User: The target is a PqqD family protein from Archangiaceae, possibly just one domain of it.

Target sequence: MSFRAESIPRRREGSDGQRFGADFVVMEPEGRMLRGLNDTAARIWELSDGKRTARDIAGVVALEYGVDVERVLGDSLRLLEQLAGHGLLDAVEVLR

Starting nanobody, numbered sequentially along the chain: QVQLQESGGGLVQPGGSLRLSCAASGRTLSDETVSWFRQAPGKEREFVATAFRTPGYTFYADSVQGRFTVSRDNAKNTVYLQMNSLKPEDTAVYYCAIWQPGEFIDPYIYWGQGTQVTVSS

This is the structural model for those sequences.
Amino acid sequence: MSFRAESIPRRREGSDGQRFGADFVVMEPEGRMLRGLNDTAARIWELSDGKRTARDIAGVVALEYGVDVERVLGDSLRLLEQLAGHGLLDAVEVLR
Amino acid sequence: QVQLQESGGGLVQPGGSLRLSCAASGRTLSDETVSWFRQAPGKEREFVATAFRTPGYTFYADSVQGRFTVSRDNAKNTVYLQMNSLKPEDTAVYYCAIWQPGEFIDPYIYWGQGTQVTVSS
Repeated sequence: MSFRAESIPRRREGSDGQRFGADFVVMEPEGRMLRGLNDTAARIWELSDGKRTARDIAGVVALEYGVDVERVLGDSLRLLEQLAGHGLLDAVEVLR
Repeated sequence: QVQLQESGGGLVQPGGSLRLSCAASGRTLSDETVSWFRQAPGKEREFVATAFRTPGYTFYADSVQGRFTVSRDNAKNTVYLQMNSLKPEDTAVYYCAIWQPGEFIDPYIYWGQGTQVTVSS
């Protein structure tokens, strides 16, 4: 699944994310796999609410981490593709 | 080179108990998040329990909550899975695995060979 800046990612329905000390984990809806996410992946996954574009997500992350938004956008797109490839995102829509 | 060895499996009657061990060489488990998985014949491997690297944090699959407990003995570089009130549905090969720290979406990298648990009358 390819993501663009206009893509609107959404977390997999029924998935649940929790933090346990230094670890952030997401349980898939069927409960067969537990996925560990680093802080950045966890934040992007949390922001993937089906209402924000990838550009919006990158903007939030850039402000929180104090880094350049265009660099964060590229990293965010790659990370969103990995999240989708592991079944942690549902549908992708593009703003019209 | 990291090696994980599970032990403690066996045959037990329903309602019985077993304690599985996951011992490591080449890596210190106290710094690692360690998970237990199981695989019954003809089924996909499924998550059972995790002992997180941060002390005091654990997590369990719904099917084992309240019956299984994970723990650590750092002096022995070992993680345990105490399995109580065993049911025939718990019959499987049990594996431990170490999470790879630093990866942002991380499959488990280091797996043991597994230990058989059989629960039958």

All structures and binding outcomes here are computed predictions, not measurements.

How does F52H, in the binder's CDR2, look for binding?

Reply: Very poor; predicted binding deteriorates sharply, so the starting design remains the parent. F52 rests against the target's F20, D23 and V25. With histidine, the complex cannot be modelled reliably, so its contacts are unknown. A smaller, more polar ring probably suits this largely hydrophobic patch less well.

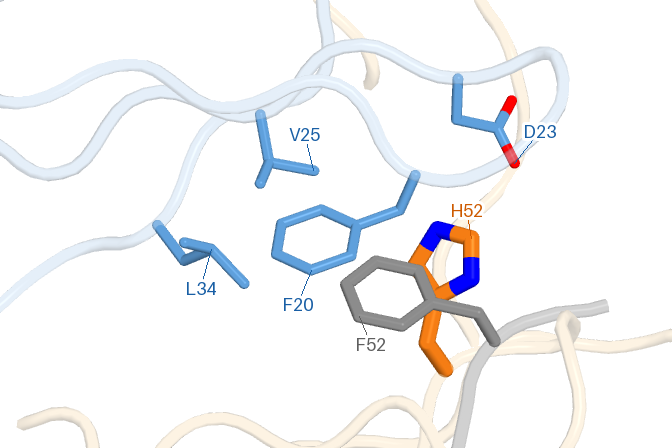
F52H near target F20, D23, V25 and L34, with the old side chain gray, the new one orange and target residues blue. Throughout, dashed lines are the polar contacts of just the one model drawn; a bond that most other predictions lack is treated as absent in the text.

User: Where does the variant with F59R in CDR2 and P107E in CDR3 land relative to the parent?

Reply: Above it in predicted binding, and it becomes the parent. F59 lay against target F20, M27 and L34. Arginine gives up M27, keeps the others and adds a salt bridge to target D16. P107 had no stable contact, whereas glutamate pairs with target R35. Both new charges find partners, but neither substitution can be credited separately.

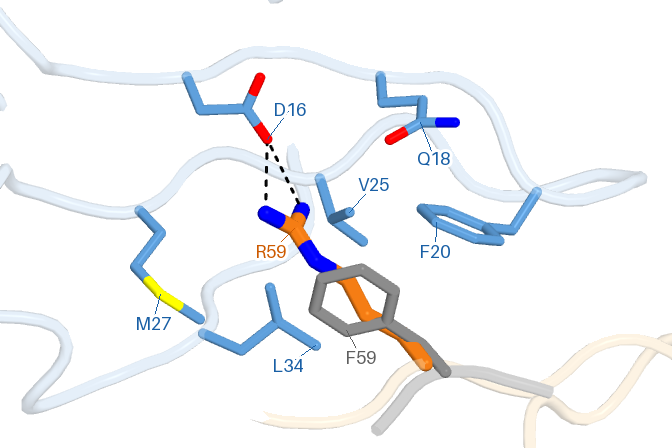
F59R with target D16, Q18, F20, V25, M27 and L34.

User: Is it true that T58I in CDR2 with F104L in CDR3 would leave binding unaffected?

Reply: No, predicted binding drops, and the parent stays. Either residue at 58 only grazes target F20. Leucine at 104 keeps the backbone hydrogen bond to target N38 and the contact with L79, but loses the ring's reach to D75 and R78. That lost coverage is a plausible cause, though T58I may contribute.

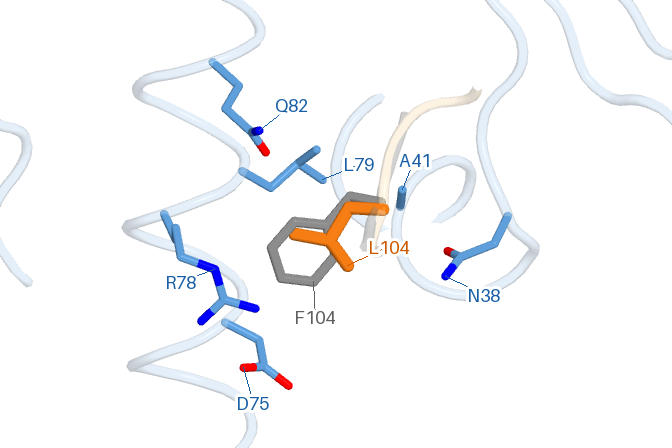
F104L with target N38, A41, D75, R78, L79 and Q82.

User: How does T33N in CDR1 look?

Reply: Promising: modelled binding improves, and N33 is carried forward. Threonine and asparagine both hydrogen-bond to target D23, while binder T50 and W99 lose contact with target L34 and R35, respectively. The amide may meet the carboxylate at a better angle, but the contacts do not explain the gain.

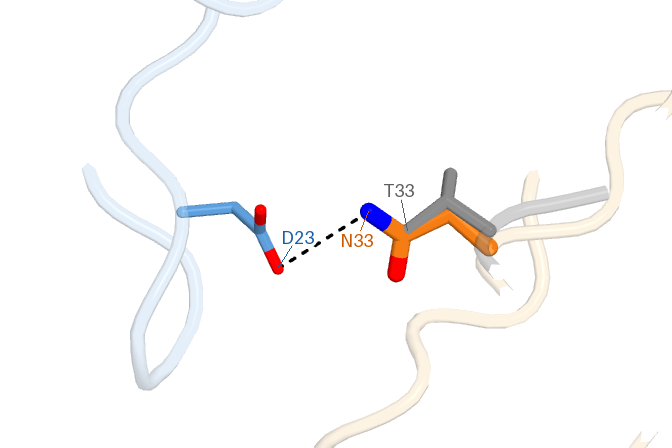
T33N beside target D23.

User: Where does the F52Y variant land?

Reply: Far below the parent in the predictions, so F52 stays. Tyrosine still lies against target F20 and V25 but loses contact with D23. Together with the histidine result, this suggests that the site tolerates polar atoms on the ring poorly.

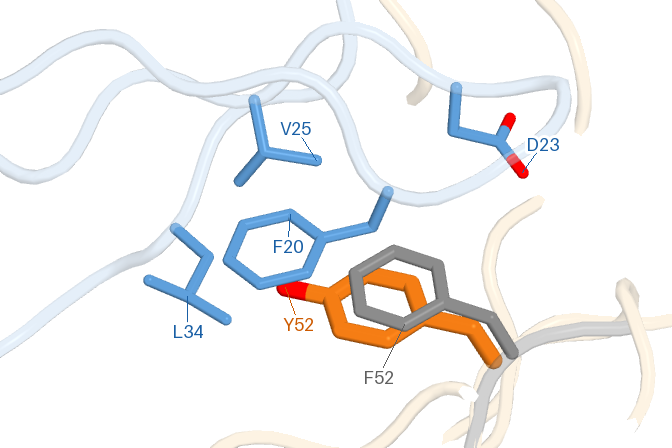
F52Y with target F20, D23, V25 and L34.

User: Would R53L with T54I, both in CDR2, leave binding unaffected?

Reply: No, binding is expected to fall, and neither is kept. Leucine forfeits the salt bridge from R53 to target D23. Isoleucine still touches target G21 but lacks threonine's hydroxyl, and the hydrogen bond to the backbone of A22 disappears. Either polar loss could be responsible.

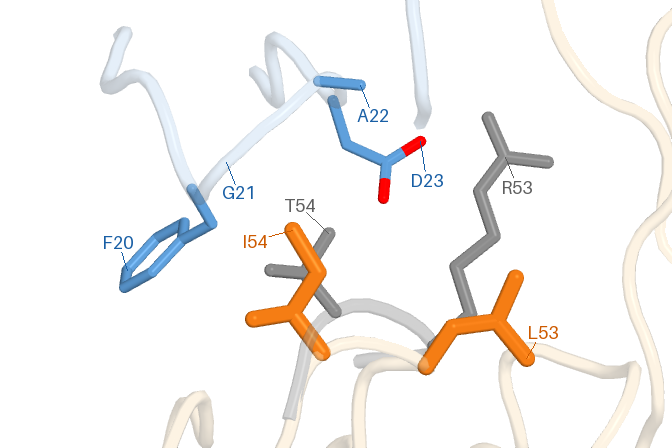
R53L and T54I with target F20, G21, A22 and D23.

User: How does N33R look for binding?

Reply: Poor; predicted binding weakens, so N33 stays. Arginine replaces the hydrogen bond to target D23 with a salt bridge, but binder T54 loses its hold on target G21 and A22. The long side chain may disturb the neighboring loop at a cost that the added charge cannot repay.

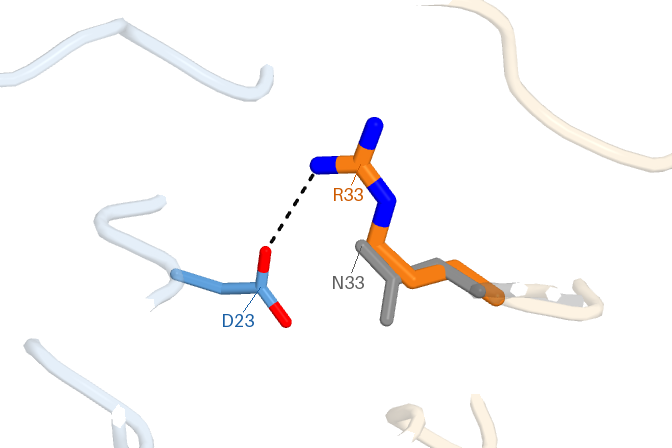
N33R beside target D23.

User: Where does W99M, in CDR3, land relative to the parent?

Reply: Above it in computed binding, making this the new parent. Tryptophan presses against target D23, V25 and G36, while methionine only brushes V25, L34 and G36. Lighter contact does not itself explain a gain, but a slim, flexible chain may let the surrounding interface settle more comfortably.

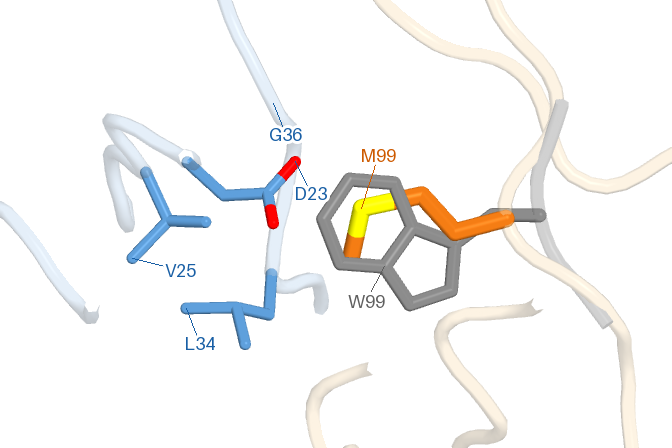
W99M with target D23, V25, L34 and G36.

User: Is it true that N33L with R53L would leave binding unaffected?

Reply: No, predicted binding declines, and the parent is unchanged. The hydrogen bond from N33 and the salt bridge from R53 both go to target D23, and the leucines merely skim it. Leaving that carboxylate without these partners probably hurts, although the cost cannot be divided between the substitutions.

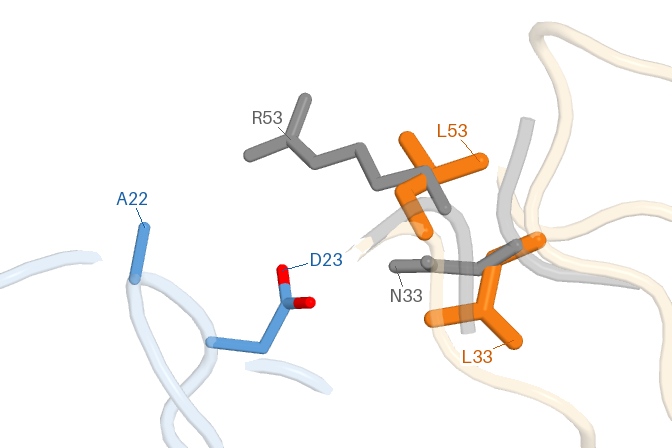
N33L and R53L with target A22 and D23.

User: How does Q100R in CDR3 look?

Reply: Unremarkable, with predicted binding about the same, so Q100 stays. Neither glutamine nor arginine makes lasting contact with the target, which may be why the extra charge matters so little.

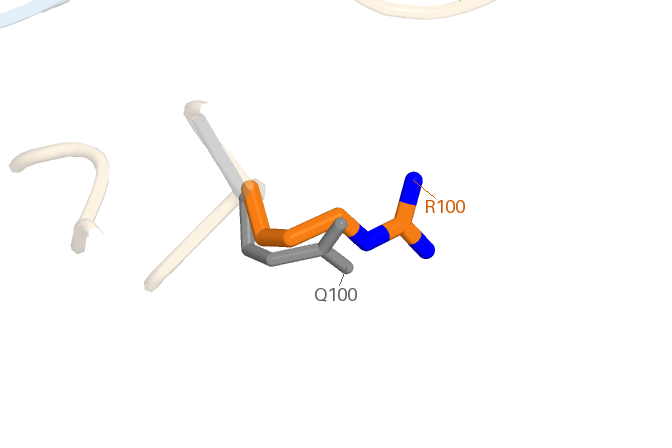
Q100R, with no target residue close enough to draw.

User: Where does the Y108I variant, also in CDR3, land?

Reply: Far below the parent in modelled binding, and it is set aside. Y108 lies against target M33 and L34 and hydrogen-bonds to the backbone of L34. Isoleucine has no persistent contact in this variant, so the loop seems to lose an anchor with nothing to compensate.

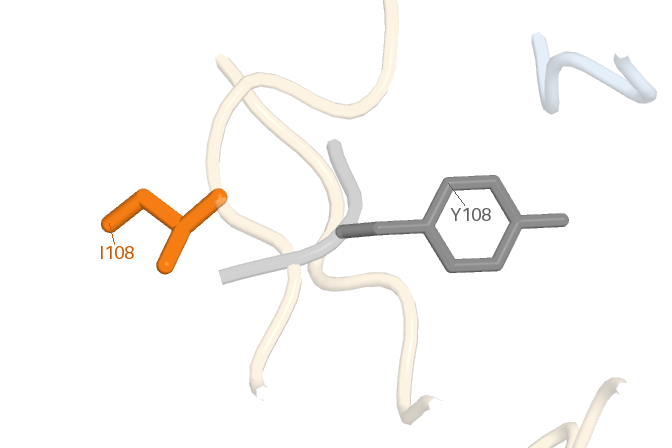
Y108I, with the old binder overlaid on the new pose and no target residue near enough to draw.

User: Would Y57N in CDR2 leave binding unaffected?

Reply: No, the prediction is weaker binding, so Y57 stays. Tyrosine covers target F20 and G21, whereas asparagine reaches only F20, and binder T54 also slips away from G21. A broad ring probably covers the exposed backbone around glycine better than a short amide does.

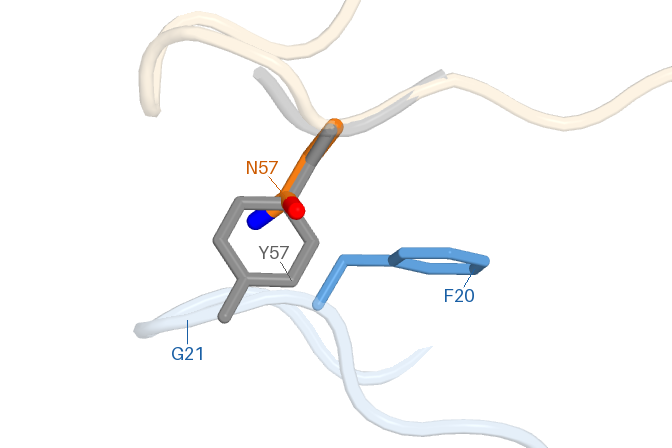
Y57N with target F20 and G21.

User: How does T50V in CDR2 look for binding?

Reply: Poor; computed binding deteriorates, and T50 is retained. Valine makes firmer contact with target L34 than threonine does. However, binder R59 loses L34, and binder F104 and I105 lose target D75 and L79, respectively. The local hydrophobic gain may come at the expense of the wider fit.

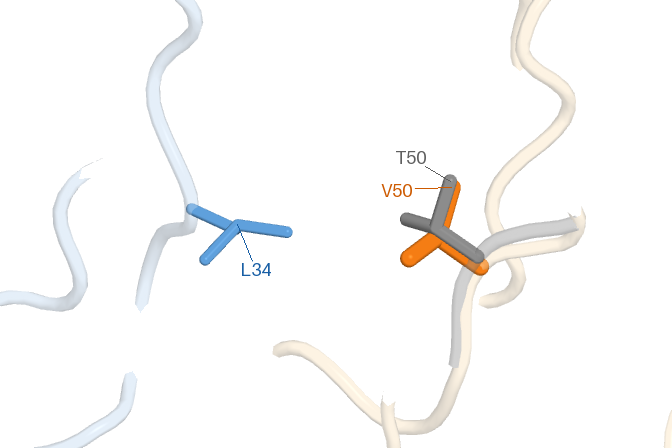
T50V beside target L34.

User: Where does Y108I combined with its CDR3 neighbor I109E land?

Reply: Above the parent in predicted binding, and both are carried forward. I108 lacks tyrosine's contact and hydrogen bond with target L34 but now rests against M33. Binder W111 also meets M33 and M99 meets target R35, while binder E44 and F47 lose their salt bridge and backbone hydrogen bond to target R32.

Since Y108I alone fares much worse on the same parent, I109E makes the difference in this pairing. Neither residue at 109 has stable target contact, so the effect is presumably indirect, perhaps through loop shape or overall charge.

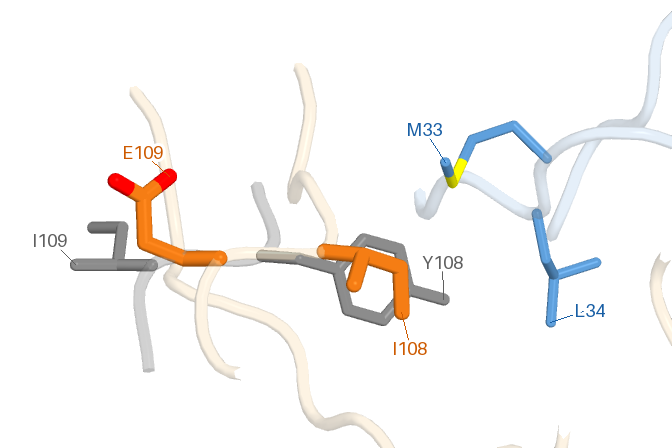
Y108I and I109E with target M33 and L34.

User: Is it true that S35G in CDR1 with R53Y in CDR2 would leave binding unaffected?

Reply: No, predicted binding falls steeply, and the parent stands. In the parent, S35 grazes target L34 and R53 pairs with target D23. The variant yields no trustworthy model of the complex. Tyrosine removes the positive charge and glycine may loosen the binder's fold, but their effects cannot be separated.

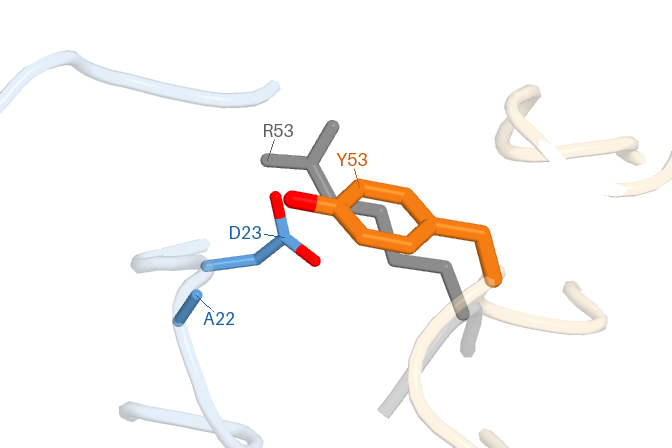
R53Y with target A22 and D23.

User: How does T50V with T54M look?

Reply: Very poor; modelled binding is much weaker, and neither is kept. Both residues at 50 contact target L34. Methionine at 54 loses the hydrogen bond to the target's A22 backbone and hardly reaches G21, while binder Y57 loses G21 and R59 loses target F20. This suggests that T54 helps seat CDR2, though T50V was already unfavorable on an earlier parent.

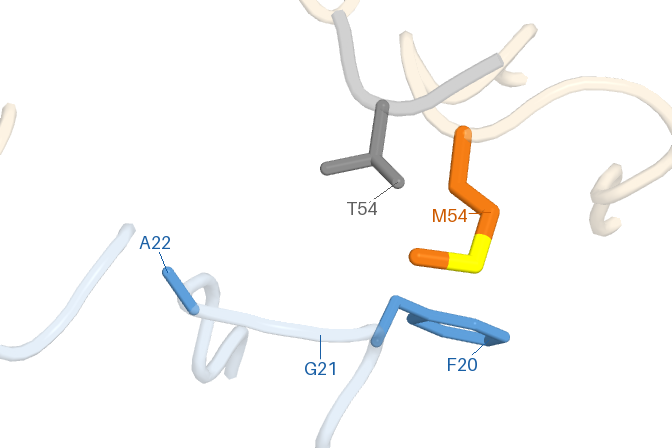
T54M with target F20, G21 and A22.

User: Where does the M99I variant land?

Reply: Far below the parent in the predictions, so M99 stays. Methionine here lies along target L34 and R35, whereas isoleucine only brushes L34. With tryptophan also less favorable, the site seems to prefer a long, unbranched side chain to a bulky or branched one.

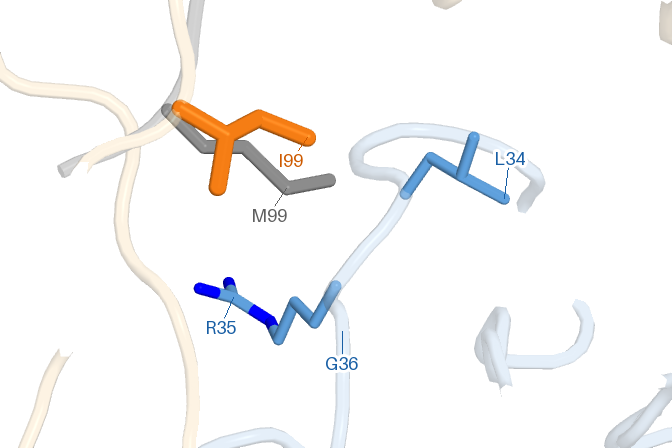
M99I with target L34, R35 and G36.

User: Which design comes out best, and what does this target want from a binder?

Reply: The best carries T33N, F59R, W99M, P107E, Y108I and I109E. It is predicted to bind far better than the start, with a confidently modelled interface.

Final sequence: QVQLQESGGGLVQPGGSLRLSCAASGRTLSDENVSWFRQAPGKEREFVATAFRTPGYTRYADSVQGRFTVSRDNAKNTVYLQMNSLKPEDTAVYYCAIMQPGEFIDEIEYWGQGTQVTVSS

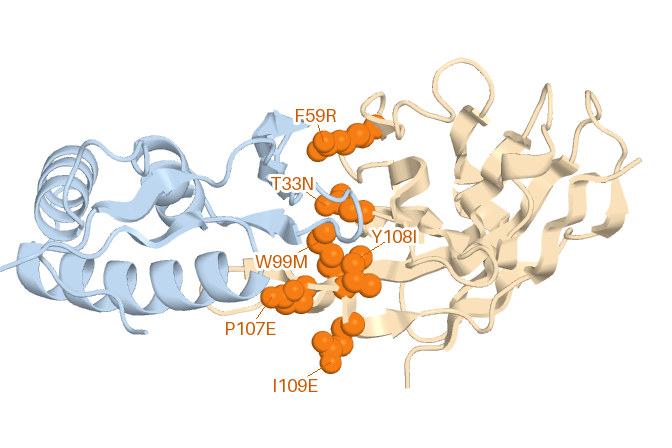
The final complex, with the target pale blue, the binder pale orange and side chains that differ from the start as orange spheres.

The predictions favor aromatic cover around target F20, G21 and V25, supplied by the binder's F52, with its nonpolar ring, and Y57. Beside that patch, they favor well-sized polar partners: binder N33 and R53 for target D23, and T54 for the A22 backbone. Binder R59 and E107, favorable as a pair, complement target D16 and R35.

In CDR3, the binder's F104 and D106 make backbone hydrogen bonds to target N38 and G36, while F104 and I105 cover the helix around target L79. The hydrophobic stretch at target M33 and L34 meets binder F37, F47, I108, W111 and a flexible M99.

The predictions argue against polar rings at binder position 52, arginine at 33, valine at 50, asparagine at 57, isoleucine at 99, and I108 without E109. They also disfavor the variants that trade away polar bonds to target D23 or A22 for hydrophobic side chains.